Scientist: Let's start with what we have. The target is a DNA alkylation repair enzyme from Streptococcus, possibly just one domain of it: MSLADLLEELEAAKDLEKAGPMEAYMRNQFPFLGIVAPERNALYKKYFPSAKKAKVIDWAFVETCWEKEPREYQYVAANYLKAMQSYLTESDLPNLSVWS
The binder is a nanobody, numbered sequentially along its chain: QVQLVESGGGLVQPGGSLRLSCAASGFTVSDYDMAWFRQAPGKEREGVSWLIPFIDLTTYVDSVKDRFTISRHNANNTVYLQMNMLKPEDTAIYYCAAKRFVPGPRRGENSTYWGQGTQVTVSS

This is the structural model for those sequences.
Amino acid sequence: MSLADLLEELEAAKDLEKAGPMEAYMRNQFPFLGIVAPERNALYKKYFPSAKKAKVIDWAFVETCWEKEPREYQYVAANYLKAMQSYLTESDLPNLSVWS
Amino acid sequence: QVQLVESGGGLVQPGGSLRLSCAASGFTVSDYDMAWFRQAPGKEREGVSWLIPFIDLTTYVDSVKDRFTISRHNANNTVYLQMNMLKPEDTAIYYCAAKRFVPGPRRGENSTYWGQGTQVTVSS
């Protein structure tokens, strides 16, 4: 079960009928795929157990999610990082936020 | 008009505890990445603990893990740092910091807001 397969399944589930109301709720600040939280949670349950066995954060996956504009990719990246938080190290913190 | 005001510092014996408070105004703490940094004499400022609401993450530098706990109380718009089992090497000025979270390709674009700091001294 790969994280690339997760992103394929996420994209395949997009629902333009749901995307409009989600975008309006966020004052049109973000495009949406139209994938609601229960659907995303099912993807996390399906794919994250295998990803956790690596015991190392796949930052390339996180960056891929962050490069995409639809909001659900940021939610996927956030939930992935939350699931993997025990593997975060001090050197990973610049990847999360730049503090000046 | 963003303001961060730290309080709760002081002198404490090794093994003791302190709770630092960071009262925020001009924004809602649940919408911002919040952090505690510290600066010991003659050293550069270093990160201590982070609270990143968008990913529901709290994390810590290794030297304070299992001793320090960051938390927030949304009703009074305040972030806390509970510091237990304090050691002399924890002696520093502690700063609260806030940065608006912008996920995705713009995540580095916002300025950091800093408090003025509160002194923590761990000494016999």
How does it sit?

Colleague: Two regions of the target matter most. Near the target's C-terminus, Trp99 is covered by the binder's Asp33, Ala35, Phe37, Trp50, Ala97, Lys99 and Thr112. Along the target's helices, CDR2 does the work: Phe54 lies against Arg71, Gln74, Tyr75 and Ala78, Ile55 against Ala78 and Leu81, and Asp56 forms a salt bridge with Lys82. CDR3 adds Pro103 on Gln74 and Arg107 on Trp66. Keep in mind that nobody has measured any of this: the structures and the verdicts on binding are all computed.

Scientist: The first step is p.Asp56Ile/p.Leu57Ala, both in CDR2. Asp56 has its salt bridge with the target's Lys82, and Leu57 touches Gln85 and Leu88. Which way does binding move?

Colleague: Downward; binding is predicted to deteriorate, so the parent sequence stays. The model can't place this variant reliably, so there are no new contacts to read. Losing a negative charge opposite a lysine probably hurts, as may trimming Leu57, but the two mutations aren't separated.

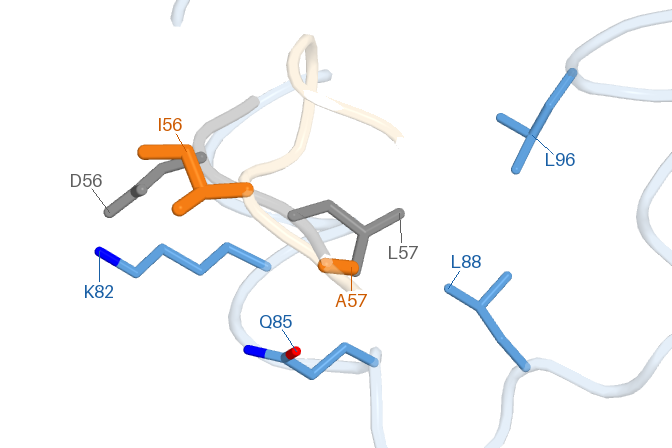
Close-up of p.Asp56Ile/p.Leu57Ala, with the old side chains in gray, the new ones in orange and the target's Lys82, Gln85, Leu88 and Leu96 in blue. In every panel, a dashed line is a polar contact in that particular model; the text follows the consensus of the predictions, so the two can differ.

Scientist: Next is p.Ile52Gln, also in CDR2. Ile52 rests against the target's Leu96. Is this an upgrade over the parent sequence?

Colleague: Yes, and a large one by prediction, so it becomes the new parent sequence. Gln52 still lies against Leu96 and adds a hydrogen bond from its side chain to that residue's backbone. Phe54 and Ile55 now also reach Trp66. A likely reason is that glutamine can hydrogen-bond where isoleucine cannot.

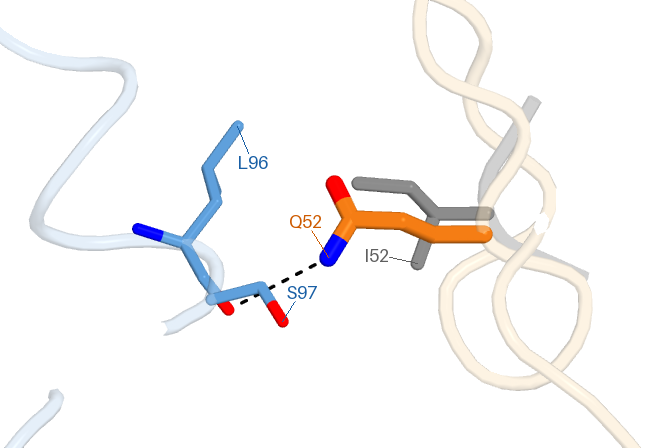
Close-up of p.Ile52Gln beside the target's Leu96 and Ser97.

Scientist: Now p.Pro103Arg in CDR3, where Pro103 sits against the target's Gln74. True or false: it boosts affinity?

Colleague: False; affinity is predicted to stay about level, and the parent sequence is kept. Arg103 still touches Gln74 but comes near Arg71, another positive charge, and Asp62 loses its contact with Glu90. Perhaps the longer side chain gains nothing here because it has no opposite charge to pair with.

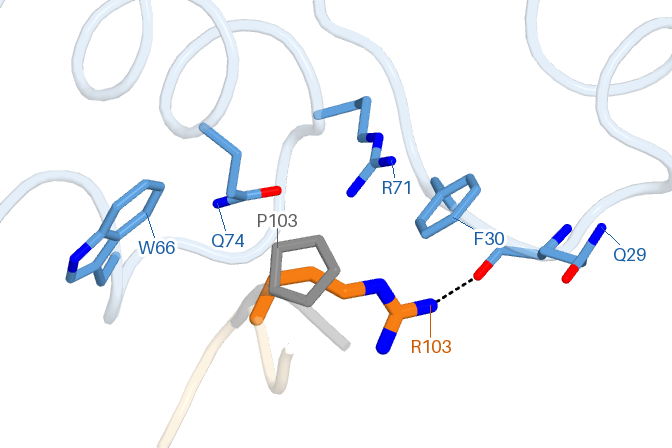
Close-up of p.Pro103Arg near the target's Gln29, Phe30, Trp66, Arg71 and Gln74.

Scientist: Then p.Phe54Trp. In the parent sequence, Phe54 touches the target's Trp66, Arg71, Gln74, Tyr75 and Ala78. After this mutation, does binding go down?

Colleague: Yes, far down, according to the prediction, so the parent sequence stands. Trp54 keeps Gln74, Tyr75 and Ala78 but loses Trp66 and Arg71, and neighboring Ile55 loses Trp66 and Leu81. Tryptophan is also aromatic, so its greater bulk is the likelier problem.

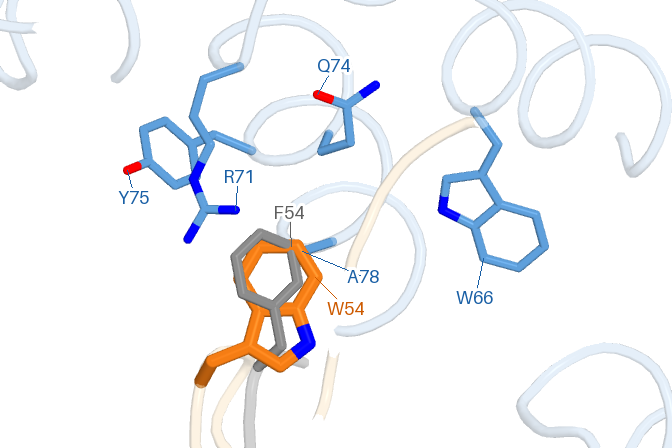
Close-up of p.Phe54Trp with the target's Trp66, Arg71, Gln74, Tyr75 and Ala78.

Scientist: Back to the neighboring pair with p.Asp56Leu/p.Leu57Asn. Asp56 holds Lys82 by its salt bridge and a backbone hydrogen bond, while Leu57 touches Gln85 and Leu96. What direction this time?

Colleague: Downward again, and by a wide margin in the predictions. The parent sequence remains. No reliable placement comes out, so the contacts can't explain it. As in the first step, the acid facing Lys82 is gone, which fits a loss, but the change at 57 could contribute too.

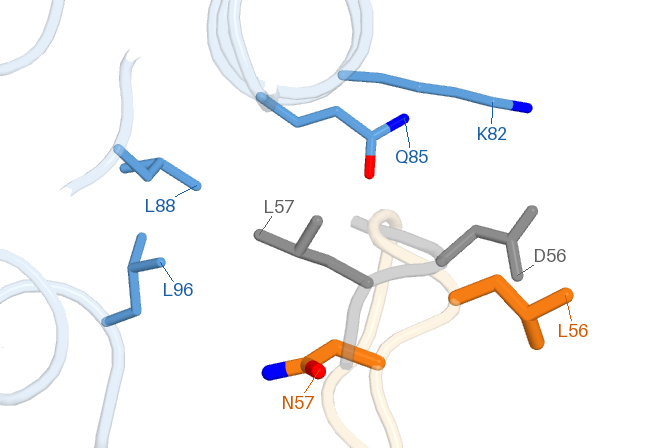
Close-up of p.Asp56Leu/p.Leu57Asn around the target's Lys82, Gln85, Leu88 and Leu96.

Scientist: What about p.Ala97Ile, at the start of CDR3? Ala97 lies against the target's Trp99. Upgrade or not?

Colleague: No, it's a predicted downgrade, and the parent sequence holds. Ile97 still touches Trp99, but the framework residue Phe37 no longer does. The larger side chain may be crowding its neighbors around that tryptophan.

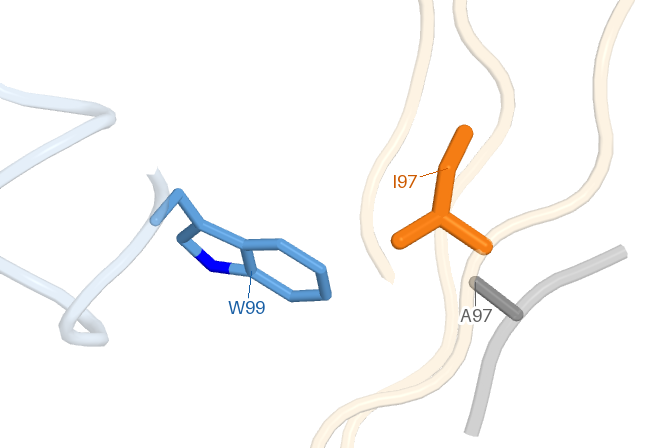
Close-up of p.Ala97Ile against the target's Trp99.

Scientist: The next step is p.Phe54Tyr/p.Pro105Asn. Phe54 has its five contacts from Trp66 to Ala78, and Pro105 in CDR3 touches the target's Glu69. True or false: affinity goes up?

Colleague: False; it's predicted to go down, so the parent sequence doesn't change. Tyr54 gains a hydrogen bond to Arg71 but keeps only Arg71 and Tyr75 of the old contacts. Asn105 has no lasting contact, the whole pose shifts, and Asp56 loses its salt bridge with Lys82. One new hydrogen bond probably doesn't repay those losses, though we can't say which mutation causes them.

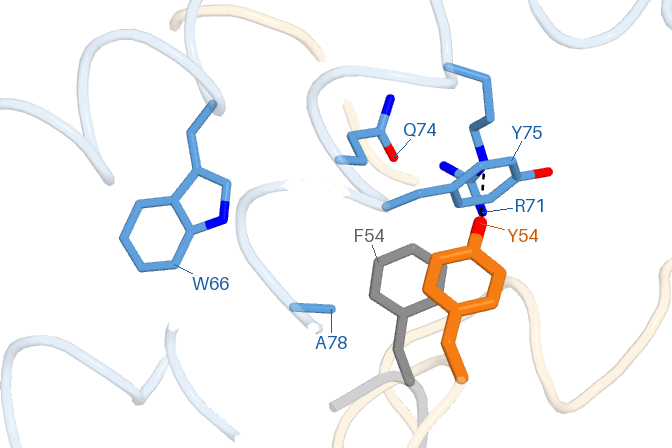
Close-up of p.Phe54Tyr with the target's Trp66, Arg71, Gln74, Tyr75 and Ala78.

Scientist: Now p.Met34Phe in CDR1. Met34 only grazes the target's Trp99. Is binding going down after this one?

Colleague: No, it stays about level in the predictions, and the parent sequence is retained. Phe34 makes no stable contact with the target. Swapping one hydrophobic side chain for another at a spot that contributes so little would plausibly change little.

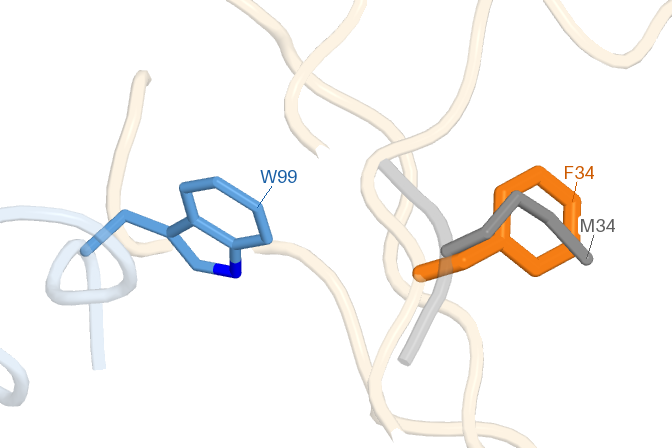
Close-up of p.Met34Phe near the target's Trp99.

Scientist: Next, p.Leu57Ile/p.Pro103Arg. Leu57 touches the target's Gln85 and Leu96, Pro103 touches Gln74, and we've already seen the arginine alone. Which direction?

Colleague: Upward; binding is predicted to improve, and this pair becomes the new parent sequence. Ile57 keeps Gln85 and Leu96 and adds Lys82. Arg103 now lies against Trp66, still near the like charge of Arg71. Since the arginine alone is about neutral, Ile57 seems to matter, either by itself or in combination; it isn't tested alone.

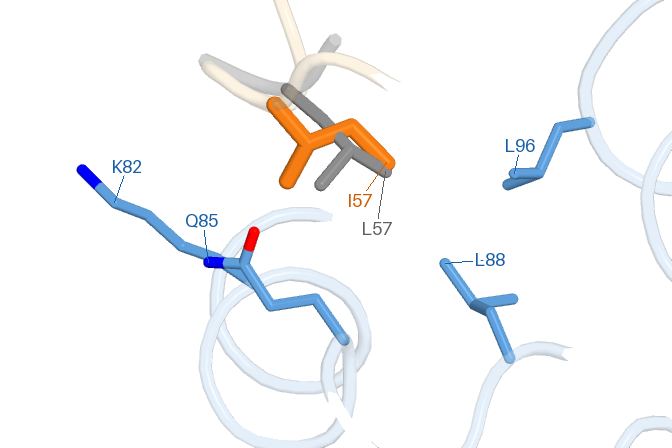
Close-up of p.Leu57Ile by the target's Lys82, Gln85, Leu88 and Leu96.

Scientist: Then p.Ile55Ser. Ile55 sits against the target's Ala78 and Leu81. Is serine an upgrade?

Colleague: No, it's a severe downgrade by prediction, and the parent sequence survives. Ser55 has no lasting contact with the target. The pose shifts, and Trp50, Asp56 and Val61 lose their contacts with Leu93, Lys82 and Glu90. A small polar side chain likely can't replace isoleucine's greasy contact with alanine and leucine.

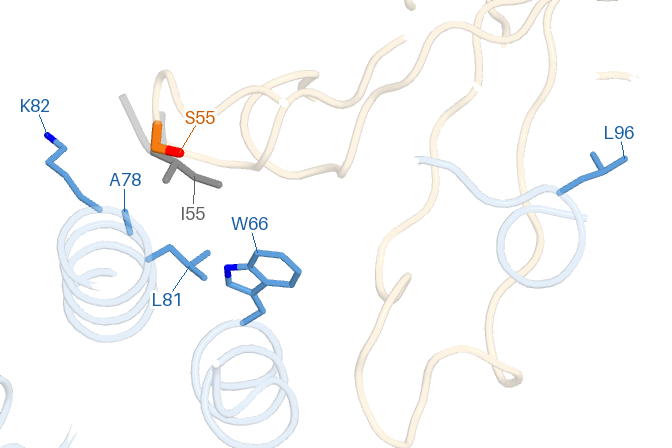
Close-up of p.Ile55Ser near the target's Trp66, Ala78, Leu81, Lys82 and Leu96.

Scientist: Here's a charge reversal, p.Arg100Glu in CDR3. Arg100 has no stable contact with the target. True or false: it raises affinity?

Colleague: False; the prediction is roughly level, so the parent sequence carries on. Glu100 has no stable contact either. With nothing touched before or after, even a reversed charge probably has little to act on.

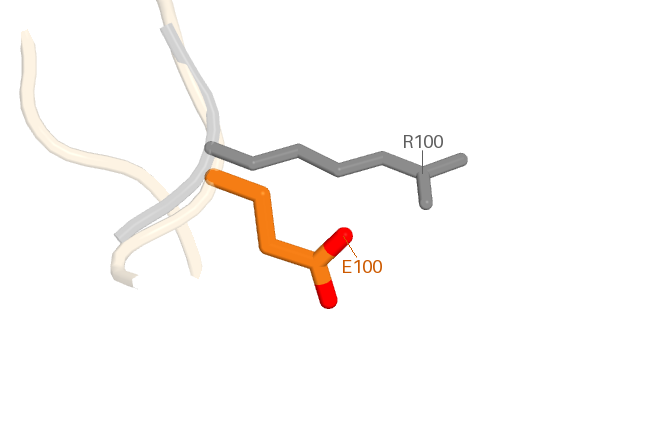
Close-up of p.Arg100Glu, with no target residue close enough to be drawn.

Scientist: Tryptophan returns at 54 in p.Phe54Trp/p.Thr112Ala. Phe54 again has all five contacts, and Thr112 in CDR3 lies against the target's Trp99. Does binding go down?

Colleague: Yes, the predicted drop is large, and the parent sequence stays put. Trp54 keeps only Trp66 and Ala78, Ala112 still touches Trp99, and Asp56 loses its packing against Lys82. Trp54 also fails alone in the earlier parent sequence, so its bulk is a reasonable suspect; the effect of Ala112 remains unknown.

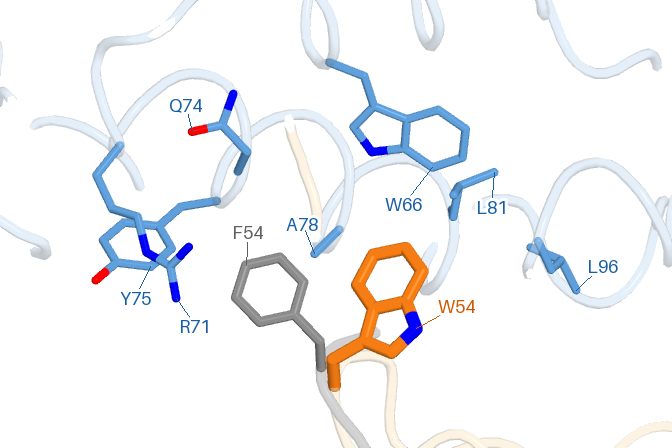
Close-up of p.Phe54Trp with the target's Trp66, Arg71, Gln74, Tyr75, Ala78, Leu81 and Leu96.

Scientist: Position 54 once more, now smaller: p.Phe54Val, against the same five target residues. Which way?

Colleague: Downward, and steeply, in the predictions. We keep the parent sequence. Val54 reaches only Tyr75 and Ala78. The pose shifts, giving Asp31 and Arg100 new contacts with Met26 and Phe30, while Trp50, Ile55 and Asp56 lose some of theirs. Valine is probably too small, and it lacks the aromatic ring.

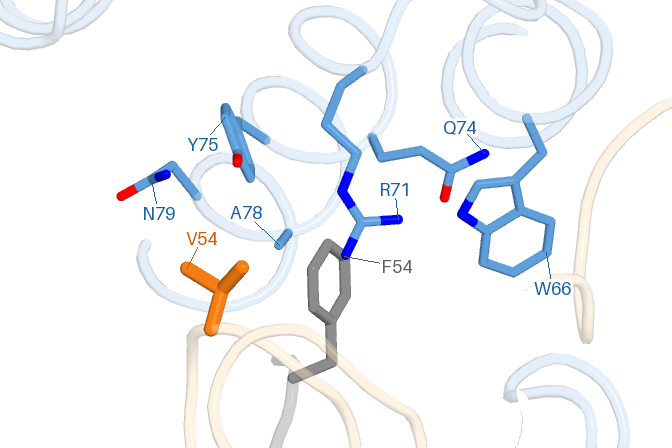
Close-up of p.Phe54Val with the target's Trp66, Arg71, Gln74, Tyr75, Ala78 and Asn79.

Scientist: Next is p.Gly104Ser in CDR3, where Gly104 just brushes the target's Trp66. Is it an upgrade?

Colleague: Yes, a predicted upgrade, and the new parent sequence. Ser104 rests properly against Trp66. Beside it, Arg103 now forms a salt bridge with Glu69 and a side-chain hydrogen bond to that residue's backbone, and Val102 bonds to Arg71 through its own backbone. Phe54 loses Trp66. The opposite charge now paired with Arg103 plausibly accounts for part of the gain.

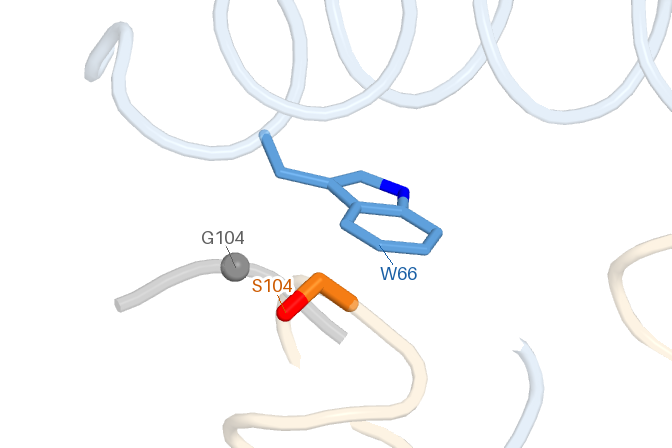
Close-up of p.Gly104Ser beside the target's Trp66.

Scientist: Now p.Asp33Ser/p.Ser104Arg. Asp33 in CDR1 lies against the target's Trp99, and Ser104 against Trp66. True or false: affinity improves?

Colleague: False; it's predicted to fall sharply, and the parent sequence is unchanged. The model gives no dependable placement, so the contacts offer no explanation, and neither mutation can be blamed separately.

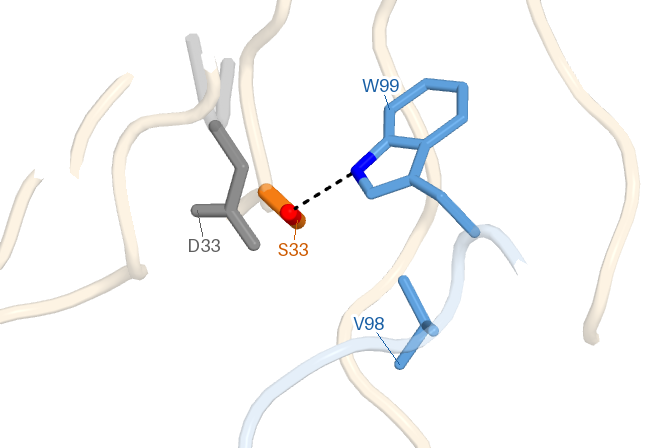
Close-up of p.Asp33Ser near the target's Val98 and Trp99.

Scientist: Then p.Ala98Ile in CDR3. Ala98 hardly meets the target's Trp99. Does binding go down here?

Colleague: Yes, a long way down, the predictions say, so the parent sequence is kept. Ile98 meets Trp99 no better than alanine does. Elsewhere, Arg103 loses its hydrogen bond to the Glu69 backbone, and Val102 loses its own to Arg71. The bulkier side chain may be disturbing CDR3, but these contacts don't fully explain so large a drop.

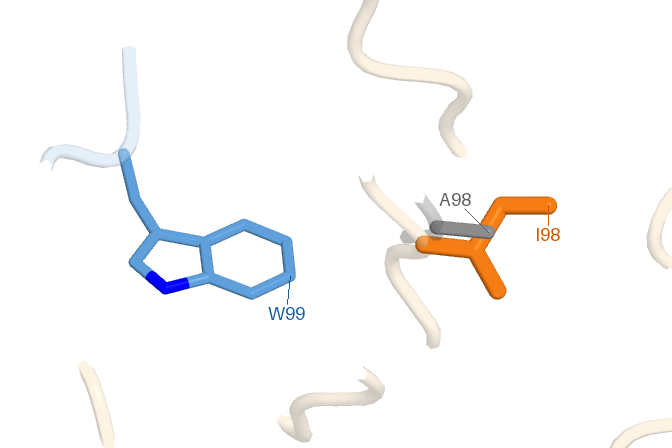
Close-up of p.Ala98Ile near the target's Trp99.

Scientist: And p.Ala97Met, at the alanine lying against the target's Trp99. What direction?

Colleague: Downward, with a large predicted loss, so the parent sequence stands. There's no trustworthy pose to read. Size is again the plausible culprit, since isoleucine is also worse here.

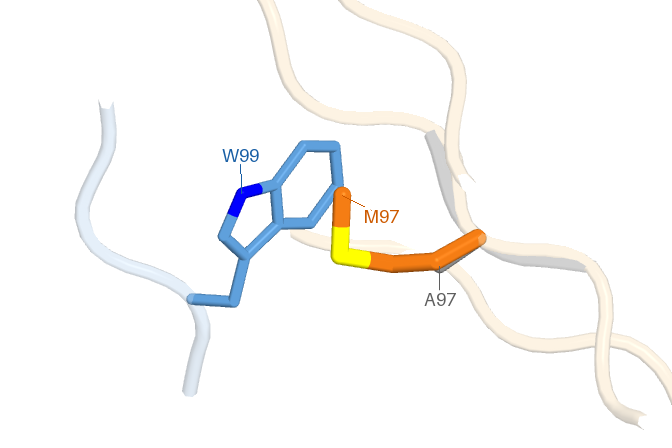
Close-up of p.Ala97Met laid onto the earlier design's pose, near the target's Trp99.

Scientist: So where does that leave us?

Colleague: The best design is the parent sequence from the p.Gly104Ser step. It combines Gln52, Ile57, Arg103 and Ser104, and is predicted to bind far better than the start: QVQLVESGGGLVQPGGSLRLSCAASGFTVSDYDMAWFRQAPGKEREGVSWLQPFIDITTYVDSVKDRFTISRHNANNTVYLQMNMLKPEDTAIYYCAAKRFVRSPRRGENSTYWGQGTQVTVSS

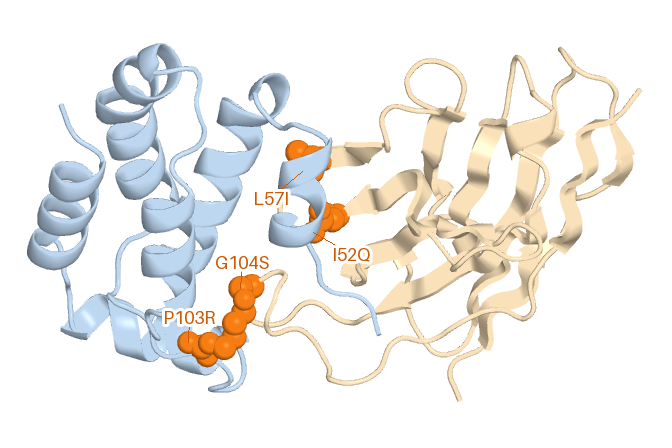
The whole final complex, with the target in pale blue, the binder in pale orange and the side chains that differ from the start as orange spheres.

Scientist: What does this target want from a binder, then?

Colleague: The predictions favor phenylalanine at 54, against Arg71, Gln74, Tyr75 and Ala78. Tryptophan and valine each do far worse alone, and tyrosine does worse alongside another mutation. They favor a greasy side chain at 55, by Ala78 and Leu81, and avoid serine there. Position 52 suits a side chain that can both touch Leu96 and hydrogen-bond to its backbone.

Keeping an acid at 56 for Lys82 looks wise, though it's only ever replaced together with 57. Isoleucine at 57 looks good, with the same caution about its partner.

Around Trp99, keep Ala97 small, and leave Ala98 alone too. In CDR3, Arg103 is neutral at first and finds Glu69 once Ser104 is present. Positions 34 and 100 tolerate the one change tried at each, so they offer little leverage.